Our target was malate dehydrogenase from *Aliarcobacter butzleri*, an enzyme that interconverts malate and oxaloacetate.

Target sequence: MNNKTIGIIGVGNVGSTLAFILATNNICSNILLKDIKNNISEAMALDISQAMQETNSNTKITACLNNEDFKDCDIIIITAGIARKPNMSRDDLLITNAKIVASVMNDISKNNPNAIIIIISNPLDSMVYTALKSSNYPKNKILGMAGTLDSARMSYFIAEKLGFPNVNIKTSVIGGHGDSMVPLIDFSTVDGKKLNEVLSKEDIDDIVIKTKNGGGQIVKLLETGSAYYAPAYSTIAMIEAILNDTKKCFACATILNGEYGYKDIVSGVPVILGKDGVEKIIELEISDFEKEQFSNSINSVKESINILENNFFN

Starting binder, a minibinder: SLSEEEKEEYTKKFFEATVLLYEQYNEFMRNDGENAPTEEEKDEYHREFIQTIDELEEEYDEKMQ

Modelled complex:
């Protein structure tokens, strides 16, 4: 049994789905749930615990009231934040979620210097930056989930174009989440073959467009709310790499210190994940076009960081 | 089958091999000097690199079962 404790701060759809997957797969011994609405944490802990009676899982799920309760967690997932409200500007949303993430990280860093922190809160790269800026936490122990989700979506659209064959699809997506993502076509494969060996250029272009709109398509169909199954499962891959110290490579949001020519900025890049979190940033040789797209992604994050520096961290 | 010490040693070798493969790939691809590889040589190296990374991960997963 993996005698590990995972904390989840924010128990909306993503957080509760993540807790359910962790418990169902018996990935850890303890799950600690916290939400600003304590009754939600209590309800989810009870409902998931009742569901586990139909499984072989021994995972204990506990609702917690205070950030200090997370002092013994091995991994803490932060999904806390608000959705954009009518008449709320993008800057207001950015600053509001930064306040939430900063408050959580300030308490965690005082009480638990050892946990690996995975940020899911949006805007992701800005929230990872906020978590680092608002604490003295080690840079390798704070990272964001985005590239694993974007890769899963790209893999889905590749499979869809091929007619859902029984093949092994591997993809990699770097940069920011959404329109500023950089799908790495040449590092993506179908049964080890390059994409251009199995798909036309037109199909590959279509897949890139669909991947960038993967979350938006779901939001449009739902009319309210957003995806949560795919984000939750994309976080599981990162959690397993850390808990099992696999040293496998994932695209994750992390702060750069010279890699790709950038410093003190967060973006999605290939990293090796292990028990110490981000153990190595892989500086991949990408095309000039991909470098341009990555630069555009970085500039978008810099704009958000400037807003935070002028309005929150000043 | 594997002891905890054996698992740790194999994981360390996997990590070191992974990093080395990426470093060698980047060194090969960055060569723009007089002995720079042709586009065909780059394509072949890239294909071999992808295969080697995949095989390394598969071998690791098999060992850790």
């Amino acid at each position: 049994m993996n005698n590990k404790t995972i904390g989840i701060i924010g128990v909306g759809n993503v957080g509760s789905t993540l807790a359910f997957i962790l418990a169902t797969n018996n990935i850890c011994s303890n799950i600690l749930l916290k939400d600003i609405k304590n009754n939600i944490s209590e309800a989810m802990a009870l409902d998931i615990s009742q569901a586990m009676q139909e499984t072989n899982s021994n995972t204990k799920i506990t609702a917690c009231l205070n950030n200090e309760d997370f002092k013994d967690c091995d991994i803490i997932i932060i999904t806390a934040g608000i959705a954009r409200k009518p008449n709320m500007s993008r800057d207001d949303l950015l600053i509001t979620n930064a306040k939430i993430v900063a408050s959580v990280m300030n308490d965690i860093s005082k009480n638990n210097p050892n946990a690996i922190i995975i940020i899911i809160s949006n805007p992701l790269d800005s929230m990872v930056y906020t978590a680092l800026k608002s604490s003295n936490y080690p840079k390798n122990k704070i990272l964001g989930m985005a590239g694993t989700l974007d890769s899963a979506r790209m893999s889905y659209f590749i499979a869809e174009k091929l007619g859902f064959p029984n093949v092994n699809i591997k993809t990699s997506v770097i940069g920011g989440h959404g329109d500023s993502m950089v799908p790495l076509i040449d590092f993506s494969t179908v049964d080890g073959k390059k994409l251009n060996e199995v798909l036309s250029k037109e199909d590959i272009d279509d897949i890139v467009i669909k991947t960038k709109n993967g979350g938006g398509q779901i939001v449009k169909l739902l009319e309210t709310g957003s995806a949560y199954y795919a984000p939750a499962y994309s976080t599981i891959a990162m959690i397993e790499a850390i808990l099992n110290d696999t040293k496998k490579c994932f695209a994750c949001a992390t702060i750069l210190n010279g890699e790709y020519g950038y410093k003190d900025i967060v973006s999605g890049v290939p990293v090796i994940l292990g028990k110490d979190g981000v153990e190595k940033i892989i500086e991949l040789e990408i095309s000039d076009f991909e470098k341009e797209q990555f630069s555009n992604s970085i500039n978008s994050v810099k704009e958000s960081i400037n807003i935070l520096e002028n309005n929150f961290f000043n | 089958s594997l002891s905890e010490e054996e698992k740790e040693e194999y994981t360390k070798k996997f990590f070191e091999a992974t990093v080395l493969l990426y470093e060698q790939y980047n060194e090969f691809m960055r060569n723009d000097g007089e002995n720079a590889p042709t586009e065909e040589e780059k394509d072949e190296y890239h294909r071999e690199f992808i295969q080697t990374i995949d095989e390394l991960e598969e071998e690791y997963d098999e060992k850790m079962q």

Every structure and every effect I describe was computed from modelled interfaces; none of it was measured in an experiment.

## First design: D54R

We began on the binder's second helix, with the starting binder as the reference. Against it, D54R was predicted to leave us with a better binder. In the starting model, Asp54 lay against the target's Lys170, a loop residue, and formed a salt bridge with it. Arg54 gave that up and settled instead against Asp191 and Gly192, in another loop. Trading away a salt bridge looks like a poor bargain, but arginine is long and positively charged, so the likely compensation was its new place beside the acidic Asp191. D54R was carried forward, and the binder with Arg54 became the reference.

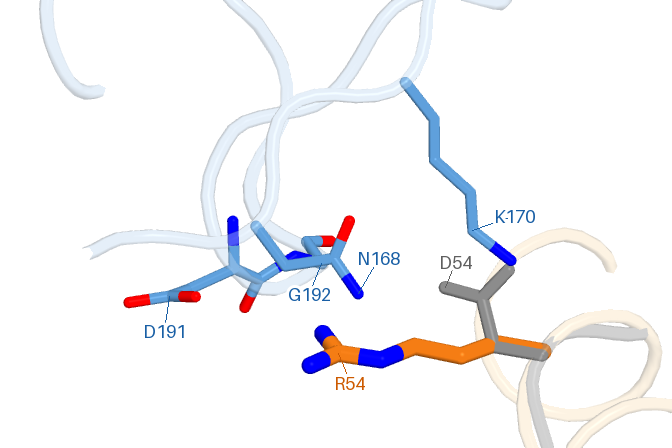
Close-up of D54R beside the target's Asn168, Lys170, Asp191 and Gly192, with the old side chain in gray, the new one in orange and the target's residues in blue. Here and below, any dashes link polar atoms that lie close in one sampled model; the text follows the consensus of the predictions, so the two can differ.

## Next design: D43W

The next swap was also on helix 2: D43W. Its consequence for complex formation with the target was, by prediction, a loss, and a large one. Asp43 had made only slight contact with the target's Lys194, so on paper there was little to lose. The model could not place Trp43 with any certainty, which means we cannot say what it touched, if anything. One plausible reason is that a small, negatively charged side chain suited the neighborhood of a lysine better than a bulky, uncharged one. The reference kept Asp43.

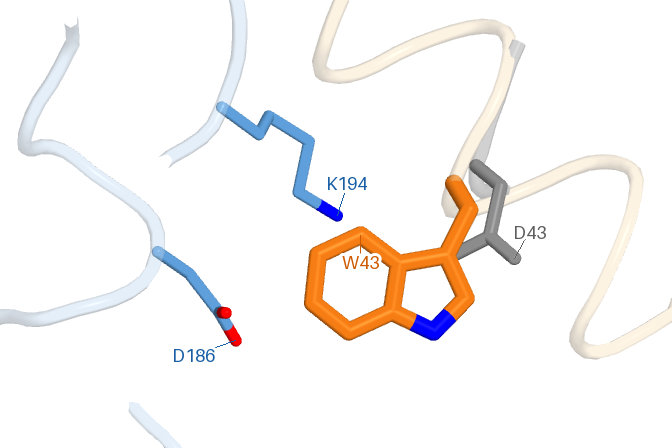
Close-up of D43W, laid onto the earlier design's pose, with the target's Asp186 and Lys194.

## Next design: N26H

Now to helix 1, and the swap N26H. With it, the binder was predicted to hold the target much less firmly. In the reference, the side chain of Asn26 hydrogen-bonded to the backbone of the target's Glu283 and Glu285, in the loop that follows one of the strands. His26 only grazed those two residues, and neither hydrogen bond survived. Elsewhere, the binder's Glu23 picked up a salt bridge with the target's Lys280, while Phe15 lost its contact with that same lysine. The new salt bridge evidently did not make up the difference; the lost hydrogen bonds are the likeliest cause. Asn26 stayed.

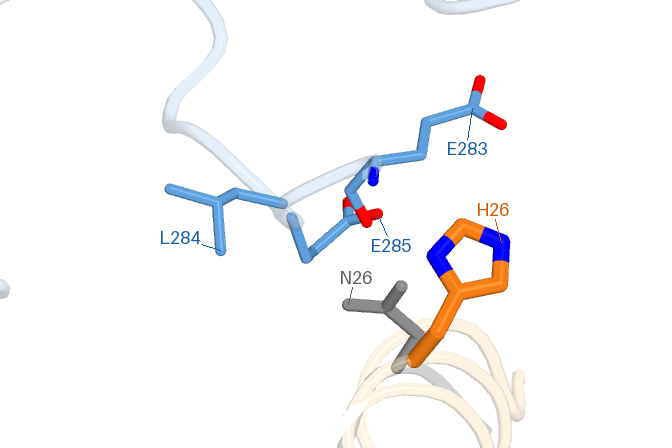
Close-up of N26H with the target's Glu283, Leu284 and Glu285.

## Next design: D61E

This one looks almost trivial: D61E, near the end of helix 2. I would flag it as probably much looser than the reference, according to the model. Asp61 had formed a salt bridge with the target's Lys248, which sits in a strand. Glutamate carries the same negative charge on a side chain one carbon longer, yet the model found no dependable position for it. Since the charge was unchanged, the extra length is the natural suspect, but the contacts do not really explain so large a drop. Asp61 remained in the reference.

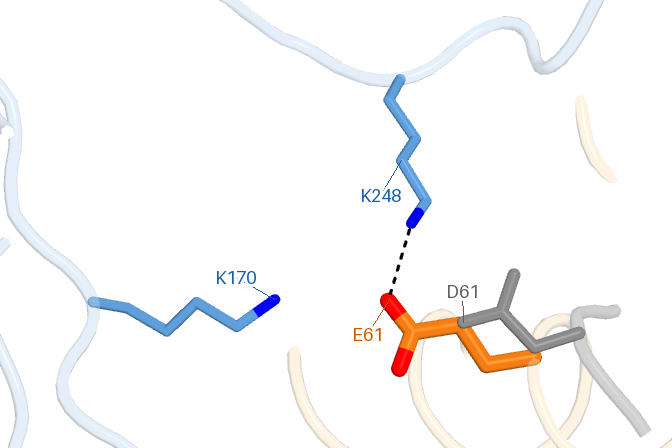
Close-up of D61E with the target's Lys170 and Lys248.

## Next design: V19D with Y25H

Here two swaps on helix 1 were made together, V19D and Y25H. Their combined effect on the binder's predicted hold on the target: much looser. Val19 had rested against the target's Lys280, and Tyr25 against its Phe187, a loop residue. Neither replacement could be placed reliably. Swapping tyrosine for the smaller, more polar histidine may have weakened the contact with an aromatic partner, but the two changes arrived as a pair, so we cannot say which did the damage. Neither was kept.

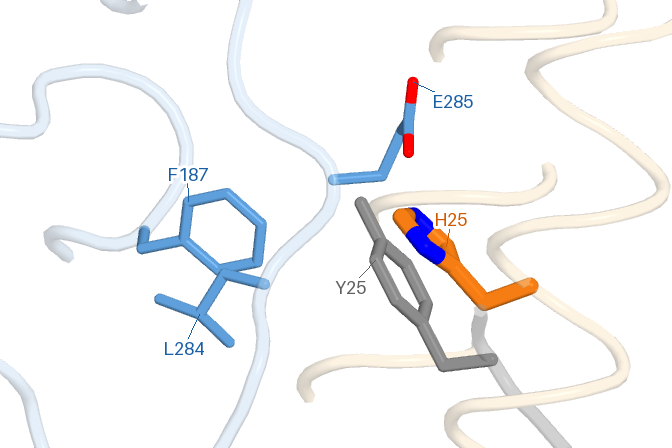
Close-up of Y25H with the target's Phe187, Leu284 and Glu285.

## Next design: Y22R

Staying on helix 1, we come to Y22R, a single swap. Binding to the target after it was, tentatively and by prediction, reduced, and by a wide margin. Tyr22 had packed against the target's Ile282, in a strand, and Leu284, in the loop beyond it. Both are greasy side chains, and a tyrosine ring offers them a broad surface. Arg22 brought a positive charge instead, and the model had no firm view of where it went. The likely reason is that a charged group is a poor companion for isoleucine and leucine. The reference kept its tyrosine.

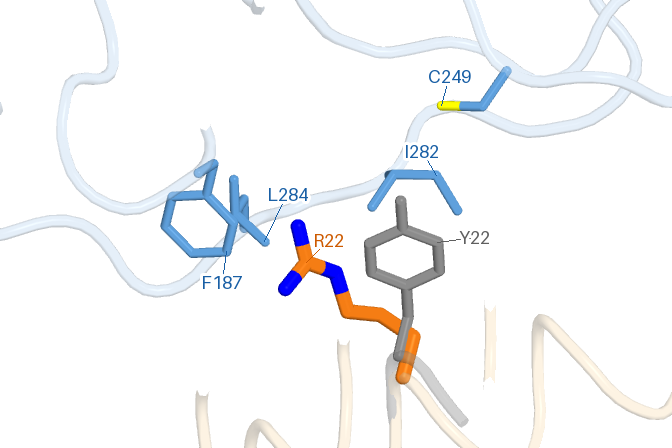
Close-up of Y22R, laid onto the earlier design's pose, with the target's Phe187, Cys249, Ile282 and Leu284.

## Next design: F14D

F14D put an acid on helix 1 where there had been an aromatic ring. Against the reference, it was predicted to leave a much poorer binder. Phe14 had lain against two lysines of the target, Lys247 and Lys248, both in a strand. You might have expected an aspartate to do well there, with opposite charges so close by. In the model, though, Asp14 made no lasting contact with the target. Arg30 did gain a salt bridge with the target's Glu283, but His46 lost its contact with Lys194. Probably the small aspartate could not replace the broad surface of the phenylalanine. Phe14 stayed.

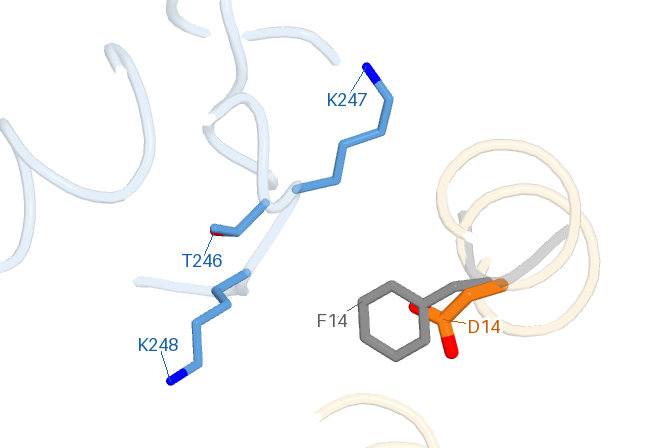
Close-up of F14D with the target's Thr246, Lys247 and Lys248.

## Next design: M29I with R47Q

Another pair, this time one swap on each helix: M29I and R47Q. The consequence for complex formation with the target was, as far as the model could tell, no real difference. Ile29 sat against the target's Glu285 just as Met29 had. Arg47 had made only passing contact with the target's Lys194 and Glu197; Gln47 sat more squarely against Lys194. That modest gain in contact brought no predicted benefit. Perhaps neither swap mattered much, though two small opposing effects would look the same. The reference was left as it was, with Met29 and Arg47.

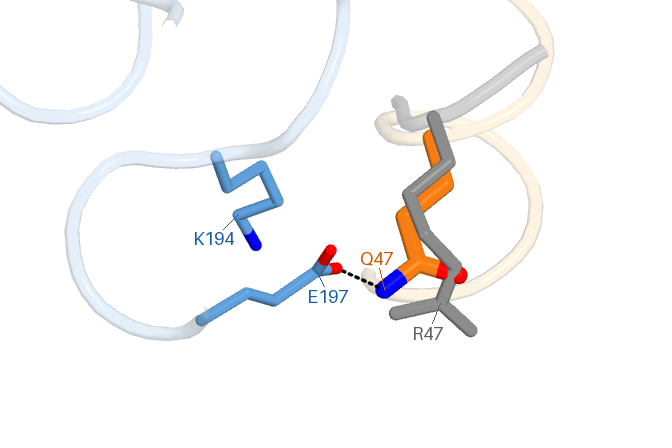
Close-up of R47Q with the target's Lys194 and Glu197.

## Next design: F15L with R54Y

This design revisited position 54, now an arginine, and changed helix 1 as well: F15L and R54Y. With both in place, the binder was predicted to hold the target far less firmly. Phe15 had packed against the target's Lys247, Ile272 and Lys280, while Arg54 had lain against Asp191 and Gly192. Neither Leu15 nor Tyr54 received a trustworthy position. Leucine offers less surface than phenylalanine, and tyrosine lacks arginine's charge, so either swap might have hurt; nothing here separates them. Phe15 and Arg54 both stayed.

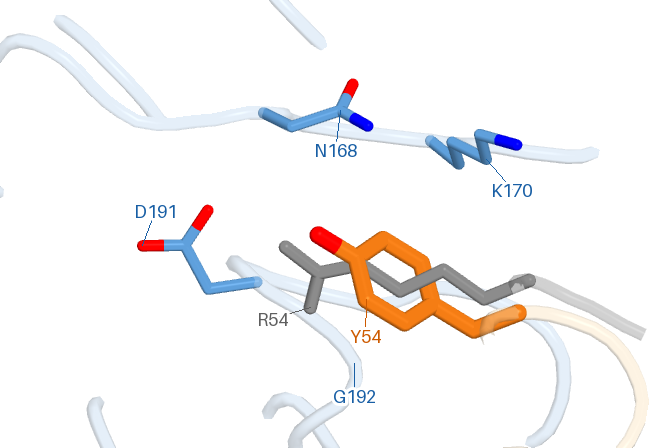
Close-up of R54Y with the target's Asn168, Lys170, Asp191 and Gly192.

## Next design: E57H

One turn or so further along helix 2, the swap was E57H. I would flag it as probably much looser than the reference, again on the model's word. Glu57 had done little more than brush the target's Lys170, and His57 could not be placed with assurance. Giving up a negative charge near a lysine may have cost something, but so slight a contact hardly accounts for so large a predicted loss. The contacts leave this one mostly unexplained. Glu57 was retained.

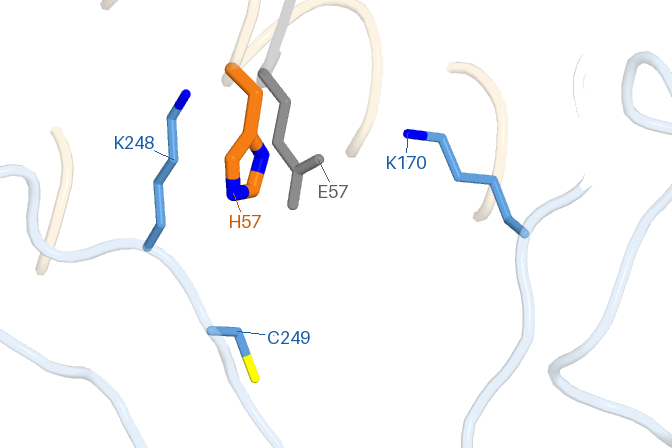
Close-up of E57H with the target's Lys170, Lys248 and Cys249.

## Next design: Y22K with H46V

Back to Tyr22, with a second change on the other helix: Y22K and H46V. Their joint effect on the predicted hold on the target: much looser. Tyr22 had covered Ile282 and Leu284, as before. His46 had hydrogen-bonded through its side chain to the backbone of the target's Asp186, and had also packed against Asp186, Phe187 and Lys194. The model was unsure of both replacements. Lysine, like the arginine tried earlier at 22, sets a positive charge against greasy partners, which may be part of the story. The share owed to H46V is unknown. Neither swap went forward.

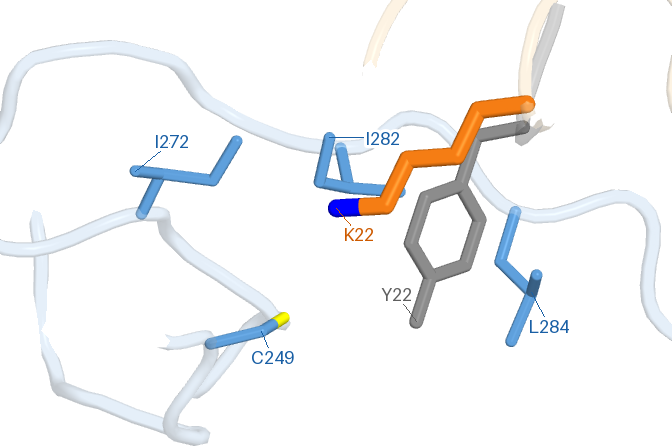
Close-up of Y22K, laid onto the earlier design's pose, with the target's Cys249, Ile272, Ile282 and Leu284.

## Next design: V19N with H46L

Two familiar positions came up together: V19N on helix 1 and H46L on helix 2. Binding to the target after this pair was, tentatively and by prediction, much reduced. Val19 had packed against Lys280, and His46 had its hydrogen bond and contacts around Asp186, Phe187 and Lys194. Once more, neither new side chain had a position we could rely on. Leucine cannot make a side-chain hydrogen bond as histidine did, which may have counted against it, but V19N could equally be to blame. The reference kept Val19 and His46.

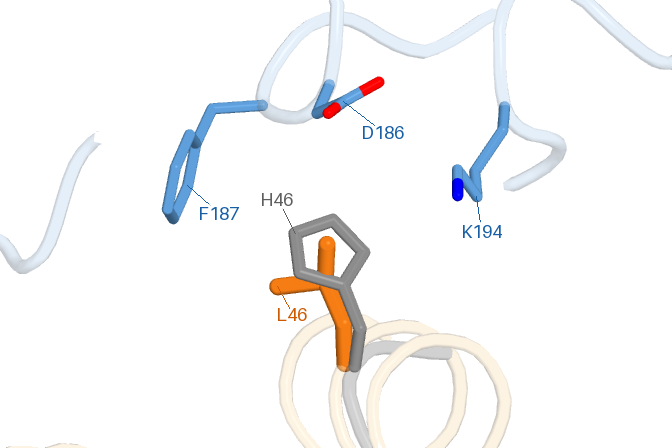
Close-up of H46L, laid onto the earlier design's pose, with the target's Asp186, Phe187 and Lys194.

## Next design: R47Y with I50L

Both swaps here were on helix 2: R47Y and I50L. Against the reference, the pair was predicted to leave a better binder. Tyr47 hydrogen-bonded through its side chain to the backbone of Asp186 and packed against Thr189 and Lys194, where Arg47 had only skimmed the target. Leu50 kept to Phe187, just as Ile50 had. Asp43 gained a salt bridge with Lys194. There were costs: Phe15 lost Lys280, Asn26 lost its hydrogen bond to Glu285, and His46 lost Lys194. Tyrosine's mix of ring and polar group probably helped, although I50L was never tested alone. Both swaps were carried forward into a new reference.

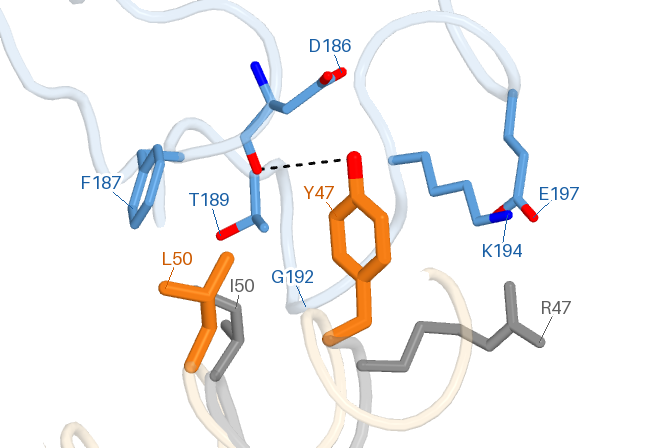
Close-up of R47Y and I50L with the target's Asp186, Phe187, Thr189, Gly192, Lys194 and Glu197.

## Next design: H46R

Position 46 came up again, this time by itself: H46R. Its consequence for complex formation with the target was a predicted gain. His46 had still held its hydrogen bond to the backbone of Asp186, and Arg46 gave it up while staying packed against Asp186 and Phe187. Around it, Tyr25 gained contact with Leu284, Asn26 regained its hydrogen bond to Glu285, and Asp43 packed against Lys194. A positive charge beside the acidic Asp186 may have helped. H46R joined the reference.

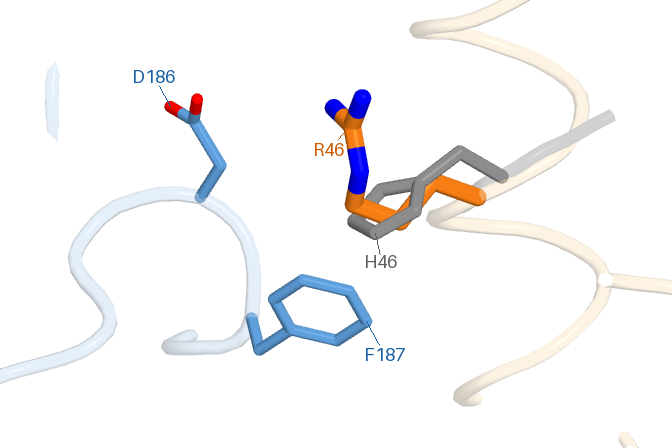
Close-up of H46R with the target's Asp186 and Phe187.

## Next design: E44A

Last came E44A, on helix 2. With it, the binder was predicted to hold the target about as firmly as before. Glu44 had formed a salt bridge with Lys194, and Ala44 made no lasting contact with the target. Asp43 also formed a salt bridge with that lysine, so Glu44's may have been largely redundant. The reference stayed unchanged, with Glu44 in place.

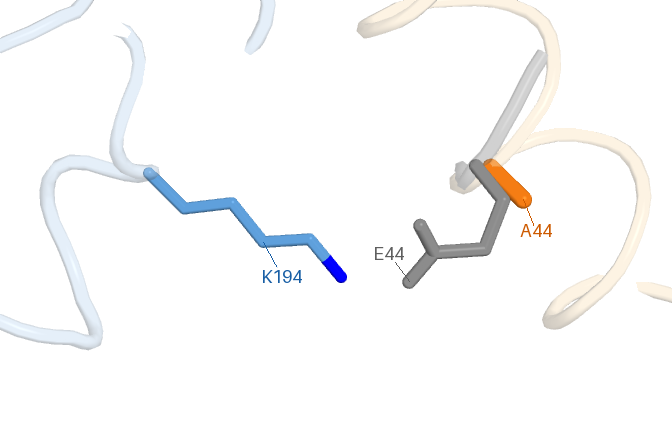
Close-up of E44A with the target's Lys194.

## Where it ended

The best design overall was therefore the reference after H46R. It carried D54R, R47Y, I50L and H46R, and was predicted to be far better than the starting binder.

Final binder: SLSEEEKEEYTKKFFEATVLLYEQYNEFMRNDGENAPTEEEKDEYRYEFLQTIRELEEEYDEKMQ

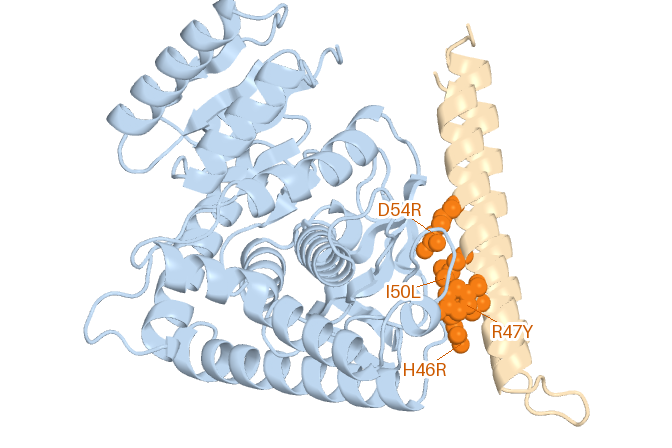
The whole final complex, with the target in pale blue, the binder in pale orange and the side chains that differ from the start as orange spheres.

## What this target wants from a binder

On helix 1, the predictions favored aromatic side chains against the strands and the loop beyond them. Phe14 on Lys247 and Lys248, and Tyr22 on Ile282 and Leu284, each had support from a single swap. Phe15, Val19 and Tyr25 looked worth keeping too, but were only ever changed alongside something else. Asn26 should stay, for its hydrogen bonds to the backbone of Glu283 and Glu285.

On helix 2, the predictions favored arginine at 46 and 54, near the acidic Asp186 and Asp191. In the final model, Arg54 had shifted to Lys170 and Thr189, so its exact partner is uncertain. Tyrosine at 47 came out well, paired with leucine at 50. Small acids suited the lysines: Asp43 by Lys194, and Asp61 by Lys248, where even glutamate fared badly. Glu57 also seemed worth keeping, for reasons the contacts do not show.

What to avoid, on these predictions, is charge in place of the aromatics at 14 and 22, and bulk at 43. Position 44 appeared tolerant, and 29 may be as well.